Mutating a minibinder against an MPT63-like protein

The target was an MPT63-like domain-containing protein from Nocardiaceae: MIITPSRRLARYAVLPVTALAVAGVAHATAGAADAGTLPTDGPTIAMTITNATDAPMVLQDSSNPYGQWMSAPRGFLAPHSTEIVTAYNNDPNGVGVDVTYALPGGAQAVFAANNYRGASSLDGTRITGVAGAYGINPTLDTGFPNLNAGYVLVGHP

The starting design was a 92-residue minibinder: LDLGKYEEAVVVMRDDLEEIERILDEVDEAVEEVEEEEGLDDDTEAVIHIDPEWYMLIIGFSSDAIRERLRELLSEYDDVHSYKPEPGVLIR

The two are predicted to dock like this:
Amino acid sequence: MIITPSRRLARYAVLPVTALAVAGVAHATAGAADAGTLPTDGPTIAMTITNATDAPMVLQDSSNPYGQWMSAPRGFLAPHSTEIVTAYNNDPNGVGVDVTYALPGGAQAVFAANNYRGASSLDGTRITGVAGAYGINPTLDTGFPNLNAGYVLVGHP
Amino acid sequence: LDLGKYEEAVVVMRDDLEEIERILDEVDEAVEEVEEEEGLDDDTEAVIHIDPEWYMLIIGFSSDAIRERLRELLSEYDDVHSYKPEPGVLIR
């Protein structure tokens, strides 16, 4: 039996072009979700996540059990791209979230933010799974009540 | 490749090119079967793309029938993820 690729496979990429063509490469402002207005009556989290690698990031899981996403994590974060993930909770004591991306080679990147009165941190941020190919450089910019954090995923090609 | 016109994307991540190519053949056949069963003669109802550098198979589609078939076909595999493609990305 001969199994031939369908005509739908005409764009068989040997290069990582697909990472650039998945939603993020267009750089179009018209399709962006409006995440610019955050509530002012409860704690917020803003996570700026930068993929500084040549590898794609594919969303595996996200956790925001007590609040809501105002700008949800993207399903795919292309190489050399940045997203801003935002969350809110109307409980004045805080909000905590994490976002997990699957990475090529059997690794996962966990980006965590804990925005609690008197105890803001990025604890839980780590690489899991197969070790050695990736790292995360987290920076806590501002804490409670409007936590602002940056995360840079790095790799060693 | 523009996935923004599709309602869903599925990504299969492996660590072996031969395995990802085998899964590609299975997916291509399954999608063709669904299109025939549902009377979808347009061979642009889905896009199937392979990234051999990262051993990834990416499938974009909008049909509920394709979604159900892919869920069944891929249920035995780990490291399979799905998301709603975005037509554009804003980076601040």
């Amino acid at each position: 039996m001969i199994i031939t690729p369908s005509r739908r496979l005409a764009r068989y990429a040997v290069l990582p072009v697909t990472a650039l063509a998945v939603a993020g490469v267009a750089h179009a402002t018209a399709g962006a979700a409006d995440a610019g207005t955050l509530p002012t009556d409860g704690p917020t989290i803003a996570m700026t996540i930068t993929n500084a690698t040549d590898a794609p990031m594919v969303l595996q899981d996200s956790s925001n059990p007590y609040g809501q996403w105002m700008s949800a994590p993207r399903g795919f974060l292309a190489p050399h791209s940045t997203e801003i993930v935002t969350a809110y909770n109307n409980d004045p004591n805080g909000v905590g979230v994490d976002v997990t991306y699957a990475l090529p080679g059997g690794a996962q990147a966990v980006f965590a933010a804990n925005n609690y009165r008197g105890a803001s941190s990025l604890d839980g941020t780590r690489i899991t799974g197969v070790a050695g190919a990736y790292g995360i450089n987290p920076t806590l910019d501002t804490g409670f009540p409007n936590l602002n954090a940056g995360y840079v995923l790095v790799g060693h090609p | 490749l523009d996935l923004g016109k599709y309602e869903e994307a599925v990504v299969v991540m492996r660590d072996d090119l031969e395995e990802i190519e085998r899964i590609l053949d299975e997916v291509d056949e399954a999608v063709e079967e669904v299109e025939e069963e549902e009377g979808l003669d347009d061979d642009t109802e889905a896009v199937i793309h392979i990234d051999p550098e990262w051993y990834m198979l990416i499938i974009g589609f909008s049909s509920d029938a394709i979604r159900e078939r892919l869920r069944e076909l891929l249920s035995e595999y780990d490291d399979v993820h799905s998301y709603k493609p975005e037509p554009g990305v804003l980076i601040r």

The site had two parts. Near the target's N-terminus, Asp28 and Glu35 on binder helix 1 formed salt bridges with target Arg8, while binder strand 2 and the following loop lay against target Tyr12, Ala13 and Val14. Elsewhere, binder residues including Met13, Trp54, His81 and Tyr83 covered a largely nonpolar surface around target Pro56, Val58, Phe76 and Pro104, with binder Glu86 pairing with target Arg74.

Every structure and binding effect described here was computed, not measured. Each candidate was made by mutating the incumbent, the best binder so far, and was compared with it.

The first candidate was Val31Ile/His49Leu. Binder Val31, in helix 1, had no stable contact, and His49, in strand 2, rested on target Ala13. When the pair was introduced, predicted binding improved, and this became the incumbent. Ile31 grazed target Arg11, Leu49 met target Leu15, and the binder shifted so that its Ile48 and Ile50 gained backbone hydrogen bonds with those two target residues. Better strand pairing probably helped, though neither mutation could be credited alone.

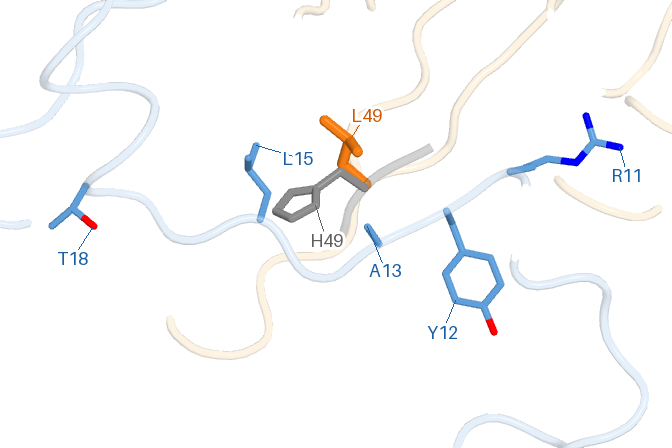
His49Leu is shown with the old side chain in gray, the new in orange, and target residues including Ala13 and Leu15 in blue. These views use one predicted model apiece and draw its polar contacts as dashes; the description keeps to bonds found in a majority of the models.

Asp25Glu lengthened a helix 1 acid that had no lasting contact. Its predicted affinity came out about even, and the incumbent stayed. Glu25 only brushed target Thr4, so the extra reach apparently bought little.

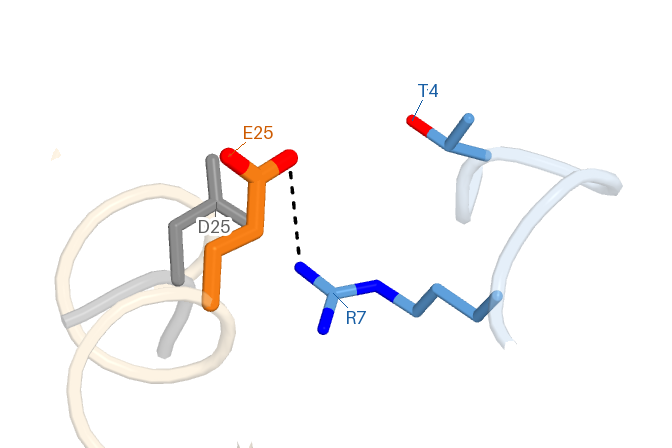
Asp25Glu is shown with target Thr4 and Arg7.

Ile48Gln changed a strand 2 residue that lay against target Arg11 and Tyr12 and shared backbone hydrogen bonds with target Arg11 and Ala13. The mutation undermined the modelled interaction and was dropped. In a different pose, Gln48 paired with target Ala13 and Leu15 and touched Val14. Isoleucine, nonpolar and well suited to strands, may have helped set the register of the pairing.

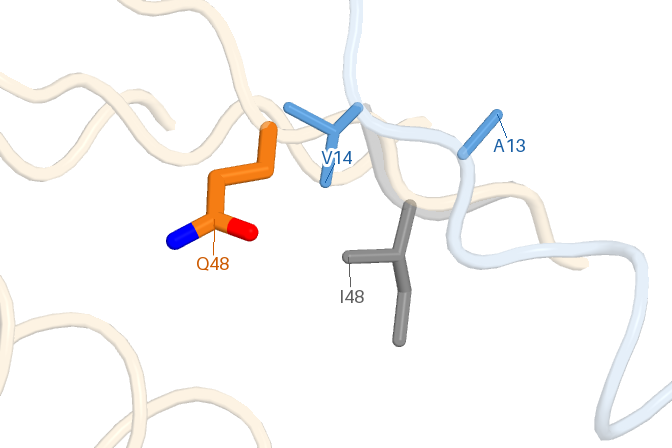
Ile48Gln is shown with target Ala13 and Val14, the old binder laid onto the new pose.

Leu24Ala/Glu53Lys shortened a helix 1 residue touching target Tyr12 and reversed the charge of a loop residue with no regular partner. With both introduced, computed binding improved, giving a new incumbent. Ala24 still touched target Tyr12 and now hydrogen-bonded to it through its backbone, while Lys53 skimmed target Asp54. Binder Asp25 also gained a hydrogen bond to that tyrosine. A smaller side chain may have let the helix settle closer, but the lysine could also have contributed.

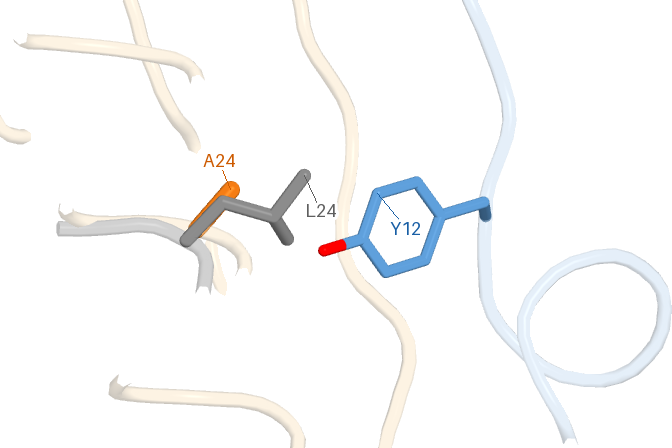
Leu24Ala is shown with target Tyr12.

Ala24Ile enlarged that same residue beside target Tyr12. Its predicted affinity came out far behind the incumbent's, so alanine stayed. Ile24 still touched the ring, but binder positions 24 and 25 both lost their hydrogen bonds to it. A bulky side chain branching close to the backbone probably fitted this spot poorly.

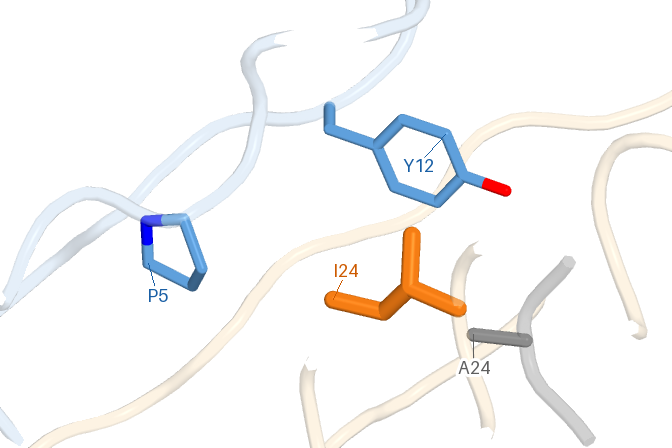
Ala24Ile is shown with target Pro5 and Tyr12.

Val47Gln/Tyr83Thr altered a strand 2 valine that grazed target Arg11 and a strand 4 tyrosine lying on target Gly75 and Phe76. The pair severely undermined the modelled interaction and was discarded. Gln47 brushed target Arg8, Thr83 kept only target Gly75, and the shifted binder lost helix contacts with target Tyr12. Removing the ring beside Phe76 was a plausible cause, though it was not tested alone here.

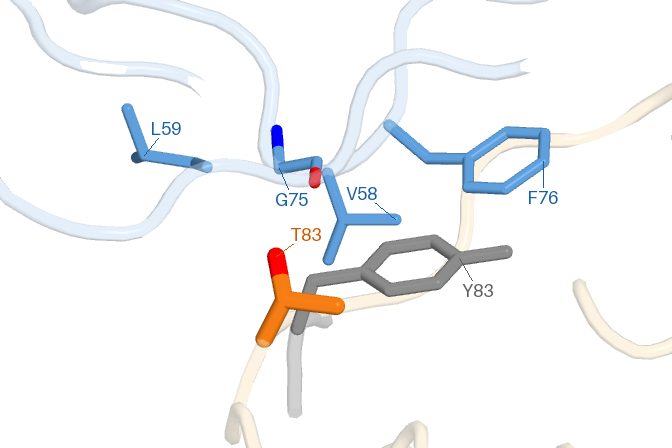
Tyr83Thr is shown with target Val58, Gly75 and Phe76.

Ala24Asp/Gly88Ala changed the alanine against target Tyr12 and a loop glycine in faint contact with target Ala23 and His27. When they were introduced, predicted binding was essentially unchanged, and the incumbent stood. Neither new residue held a contact. The pose shifted, binder Asp25 lost its bond to target Tyr12, and binder Met13 gained target Val58. Gains may have offset losses, and the Tyr12 hydrogen bonds did not appear indispensable.

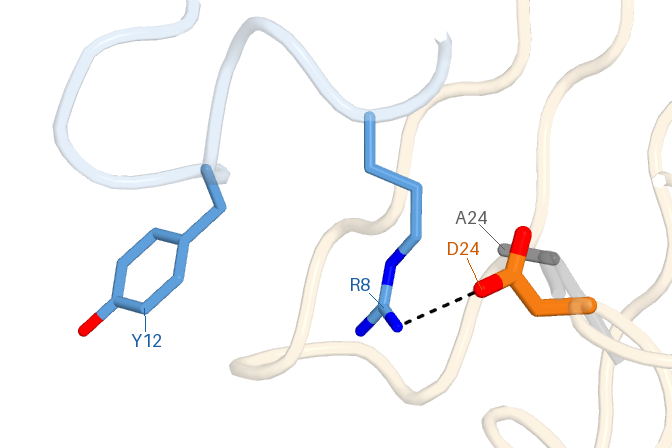
Ala24Asp is shown with target Arg8 and Tyr12.

Leu49Met/His81Arg replaced a strand 2 leucine, by then resting on target Ala13, and a strand 4 histidine against target Gln60 and Ala102. Computed affinity fell far behind, and neither was kept. No reliable binding arrangement emerged, so contacts could not explain the loss.

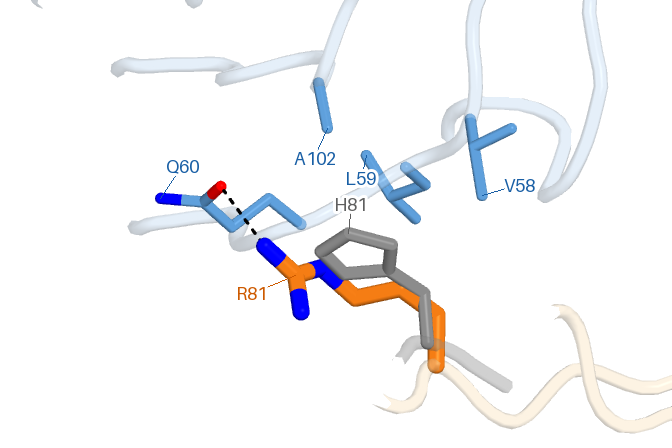
His81Arg is shown with target Val58, Gln60 and Ala102.

Ile50Glu/Glu86Met changed a strand 2 residue whose backbone paired with target Ala13 and Leu15, and the loop acid against target Arg74. These mutations greatly undermined the predicted interaction and were dropped. The binder sat differently, with Glu50 pairing with target Leu15 and Val17 and touching Pro16, and Met86 meeting target Gln60. Adding charge along a nonpolar strand and removing it beside an arginine could each have hurt.

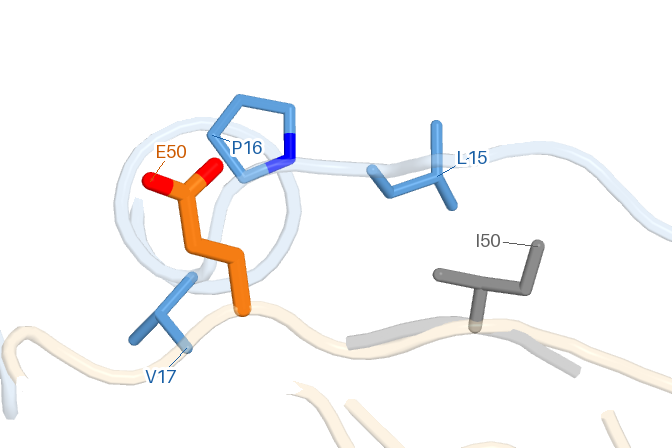
Ile50Glu is shown with target Leu15, Pro16 and Val17, the old binder laid onto the new pose.

Trp54Val replaced a loop tryptophan that covered target Asp54, Ala55, Pro56 and Pro104 and hydrogen-bonded to the Asp54 backbone. With valine introduced, modelled binding was much weaker, so tryptophan stayed. Val54 reached only target Pro104. The likely reason was that valine offered neither the broad face of the indole ring nor its hydrogen-bond donor.

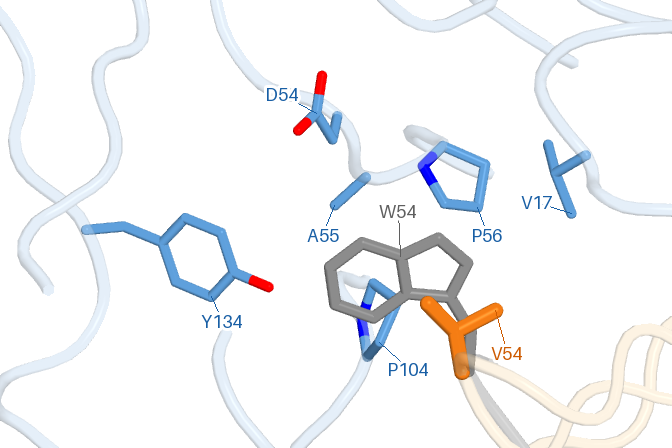
Trp54Val is shown with target Asp54, Ala55, Pro56 and Pro104.

Glu86Asn put a shorter, neutral residue at the loop position touching target Arg74. Its expected affinity came out behind, and glutamate was retained. Asn86 had no persistent contact, although binder Met56 gained target Val17. Engaging the arginine probably called for negative charge, reach or both.

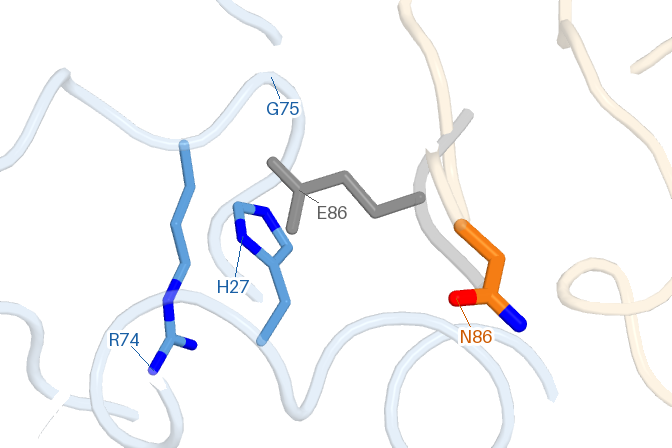
Glu86Asn is shown with target His27, Arg74 and Gly75.

Leu1Tyr changed the binder's N-terminal residue, which had only grazed target Ala13. The mutation reinforced the predicted interaction, and this candidate became the incumbent. Tyr1 lay against target Ala13 and Leu15. Binder Met13 gained target Val58, binder Val89 gained target Phe76, and binder Asp51 traded target Pro16 and Val17 for Leu15. The larger ring plausibly covered nonpolar surface that leucine had left open.

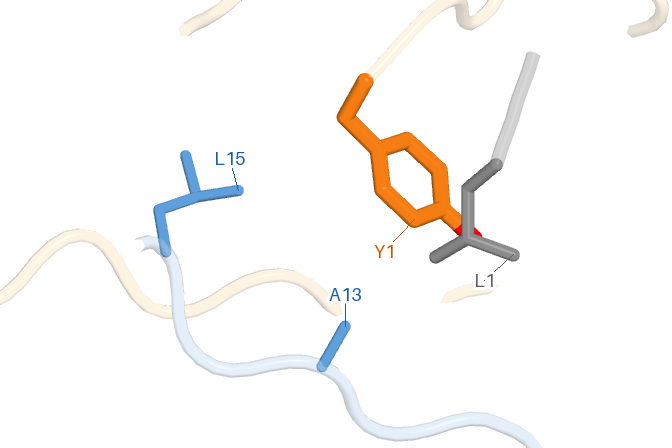
Leu1Tyr is shown with target Ala13 and Leu15, the old binder laid onto the new pose.

Asp25Leu/Ile91Met replaced the helix acid hydrogen-bonded to target Tyr12 and a loop isoleucine touching target Leu15 and Phe76. When both were introduced, computed binding weakened sharply, and the incumbent stayed. Leu25 merely brushed target Ser6, Met91 kept only target Phe76, and in the shifted pose binder Arg92 lost target Leu15 and Pro16. Either the missing polar contact or a loosened C-terminus might have been responsible.

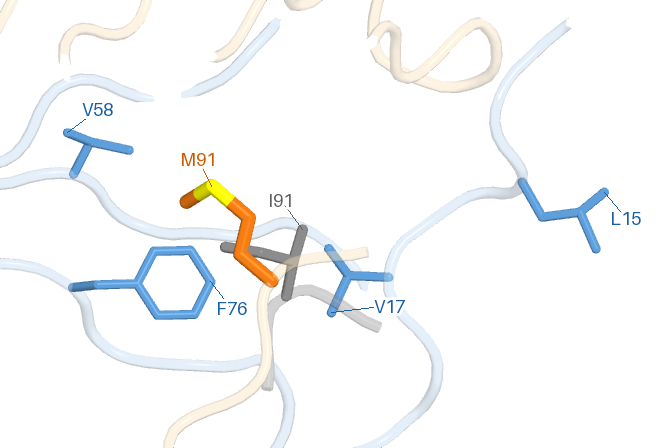
Ile91Met is shown with target Leu15, Val17, Val58 and Phe76.

Tyr1Leu/Glu86Asp removed the ring on target Ala13 and Leu15 and shortened the acid then salt-bridged to target Arg74. Predicted affinity came out far behind, and the pair was discarded. Asp86 kept the salt bridge, but Leu1 held no contact, the pose shifted, and the contacts gained with Tyr1 disappeared. Undoing the tyrosine probably explained part of the drop, and the shorter acid may have added to it.

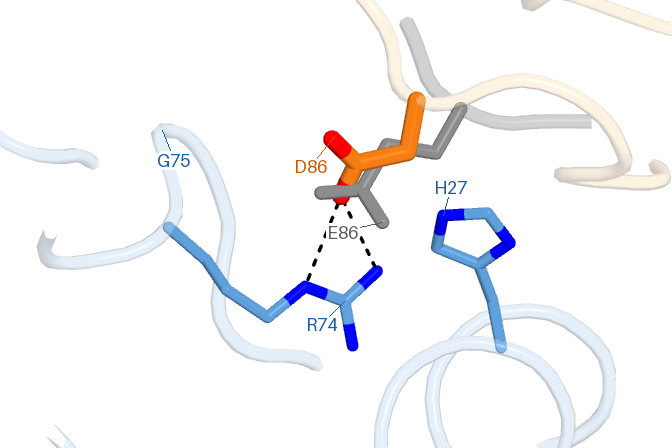
Glu86Asp is shown with target His27, Arg74 and Gly75.

Tyr83Met exchanged the strand 4 ring on target Gly75 and Phe76 for a flexible chain. It strongly undermined the modelled interaction, so tyrosine stayed. Met83 touched the same residues, but the binder shifted, its Glu86 losing the salt bridge to target Arg74 and its Ile50 leaving target Tyr12. As the earlier threonine also suggested, a rigid, flat side chain seemed to matter here.

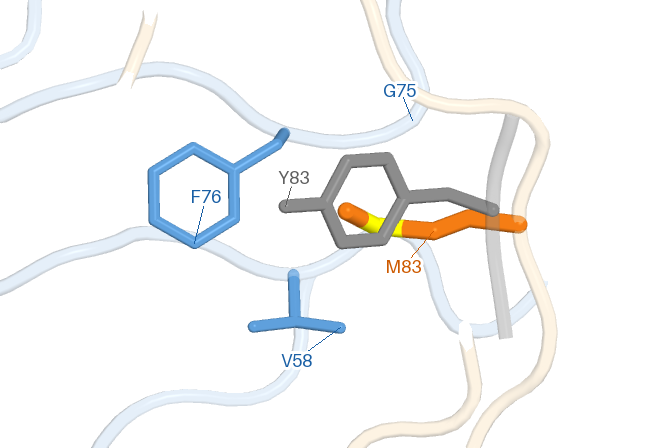
Tyr83Met is shown with target Val58, Gly75 and Phe76.

Met13Gly/Leu49Gly removed a strand 1 side chain spanning target Val58, Ala102, Leu103 and Pro104, and a strand 2 side chain on target Ala13. With the glycines introduced, predicted binding was far weaker, and neither was kept. The binder could not be placed with confidence. Lost nonpolar surface and less stable strands were both plausible causes.

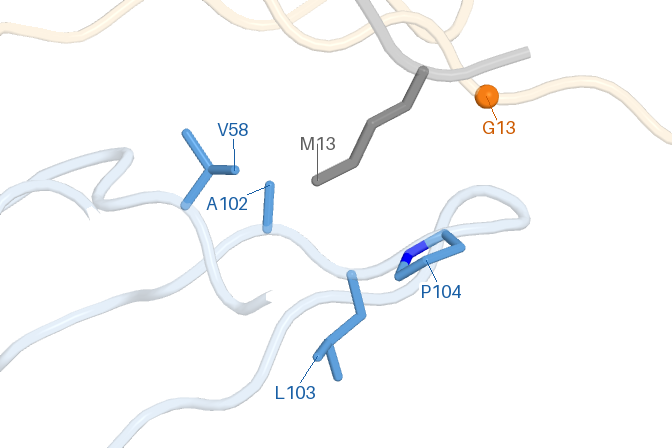
Met13Gly is shown with target Val58, Ala102, Leu103 and Pro104.

Asp42Tyr/Ile48Tyr replaced a loop acid salt-bridged to target Arg7 and the strand-pairing isoleucine against target Arg11 and Tyr12. Its computed affinity came out far behind, leaving the incumbent in place. There was no dependable pose to interpret, though lost charge or crowding at the paired strands might have contributed.

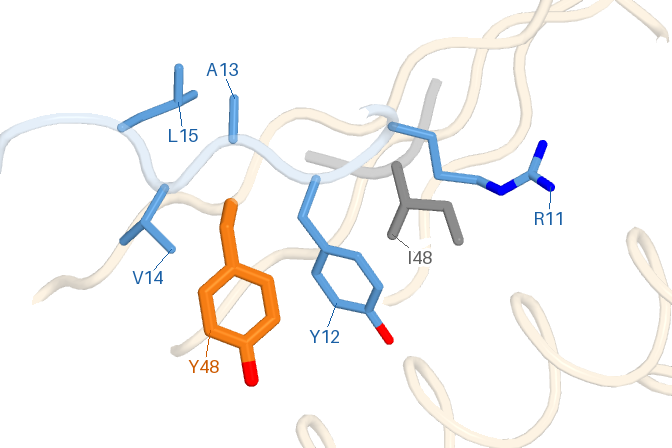
Ile48Tyr is shown with target Arg11 through Leu15, the variant laid onto the earlier design's pose.

Glu32Gly/Arg92Tyr changed a helix 1 acid that skimmed target Arg11 and the C-terminal arginine, which touched target Leu15 and hydrogen-bonded to the backbone of target Pro16, Val17 and Ala19. The pair undermined the predicted interaction and was dropped. Gly32 still skimmed Arg11, Tyr92 met target Leu15 and Ala19 without those bonds, and binder Val89 lost target Phef76. The missing hydrogen bonds may have mattered, as may glycine's tendency to loosen helices.

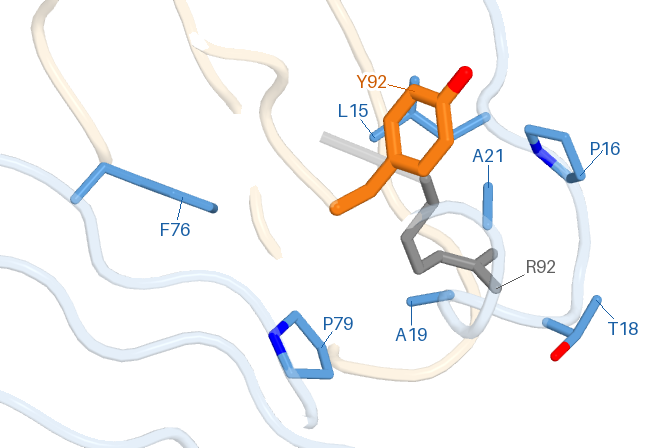
Arg92Tyr is shown with target residues including Leu15, Pro16, Ala19 and Phe76.

The best design overall carried Leu1Tyr/Leu24Ala/Val31Ile/His49Leu/Glu53Lys. It was predicted to bind far better than the start, with a confidently modelled interface.

Its sequence was: YDLGKYEEAVVVMRDDLEEIERIADEVDEAIEEVEEEEGLDDDTEAVILIDPKWYMLIIGFSSDAIRERLRELLSEYDDVHSYKPEPGVLIR

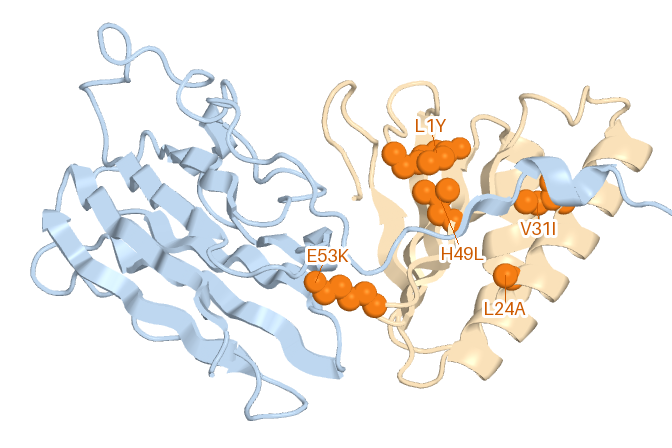
The final complex is shown with the target in pale blue, the binder in pale orange, and side chains that differ from the start as orange spheres.

The predictions favored a binder that paired a strand with the target's Arg11 to Leu15 stretch, using nonpolar side chains at binder positions 48 to 50 and an aromatic ring at position 1 alongside. On the other surface they favored binder Trp54 across target Pro56 and Pro104, and binder Tyr83 against target Gly75 and Phe76. Binder Met13, His81 and Ile91 added packing, although they were only tested in double mutants.

Around this core, the predictions favored glutamate at binder position 86 for target Arg74 and a small residue at 24 beside target Tyr12. With less direct support, they favored acids facing target Arg7 and Arg11, and binder Arg92 donating hydrogen bonds to the target's loop backbone. They argued against branched bulk at 24, polar residues or glycine at 48 to 50, removing the charge at 86, and giving up the rings at 54 and 83.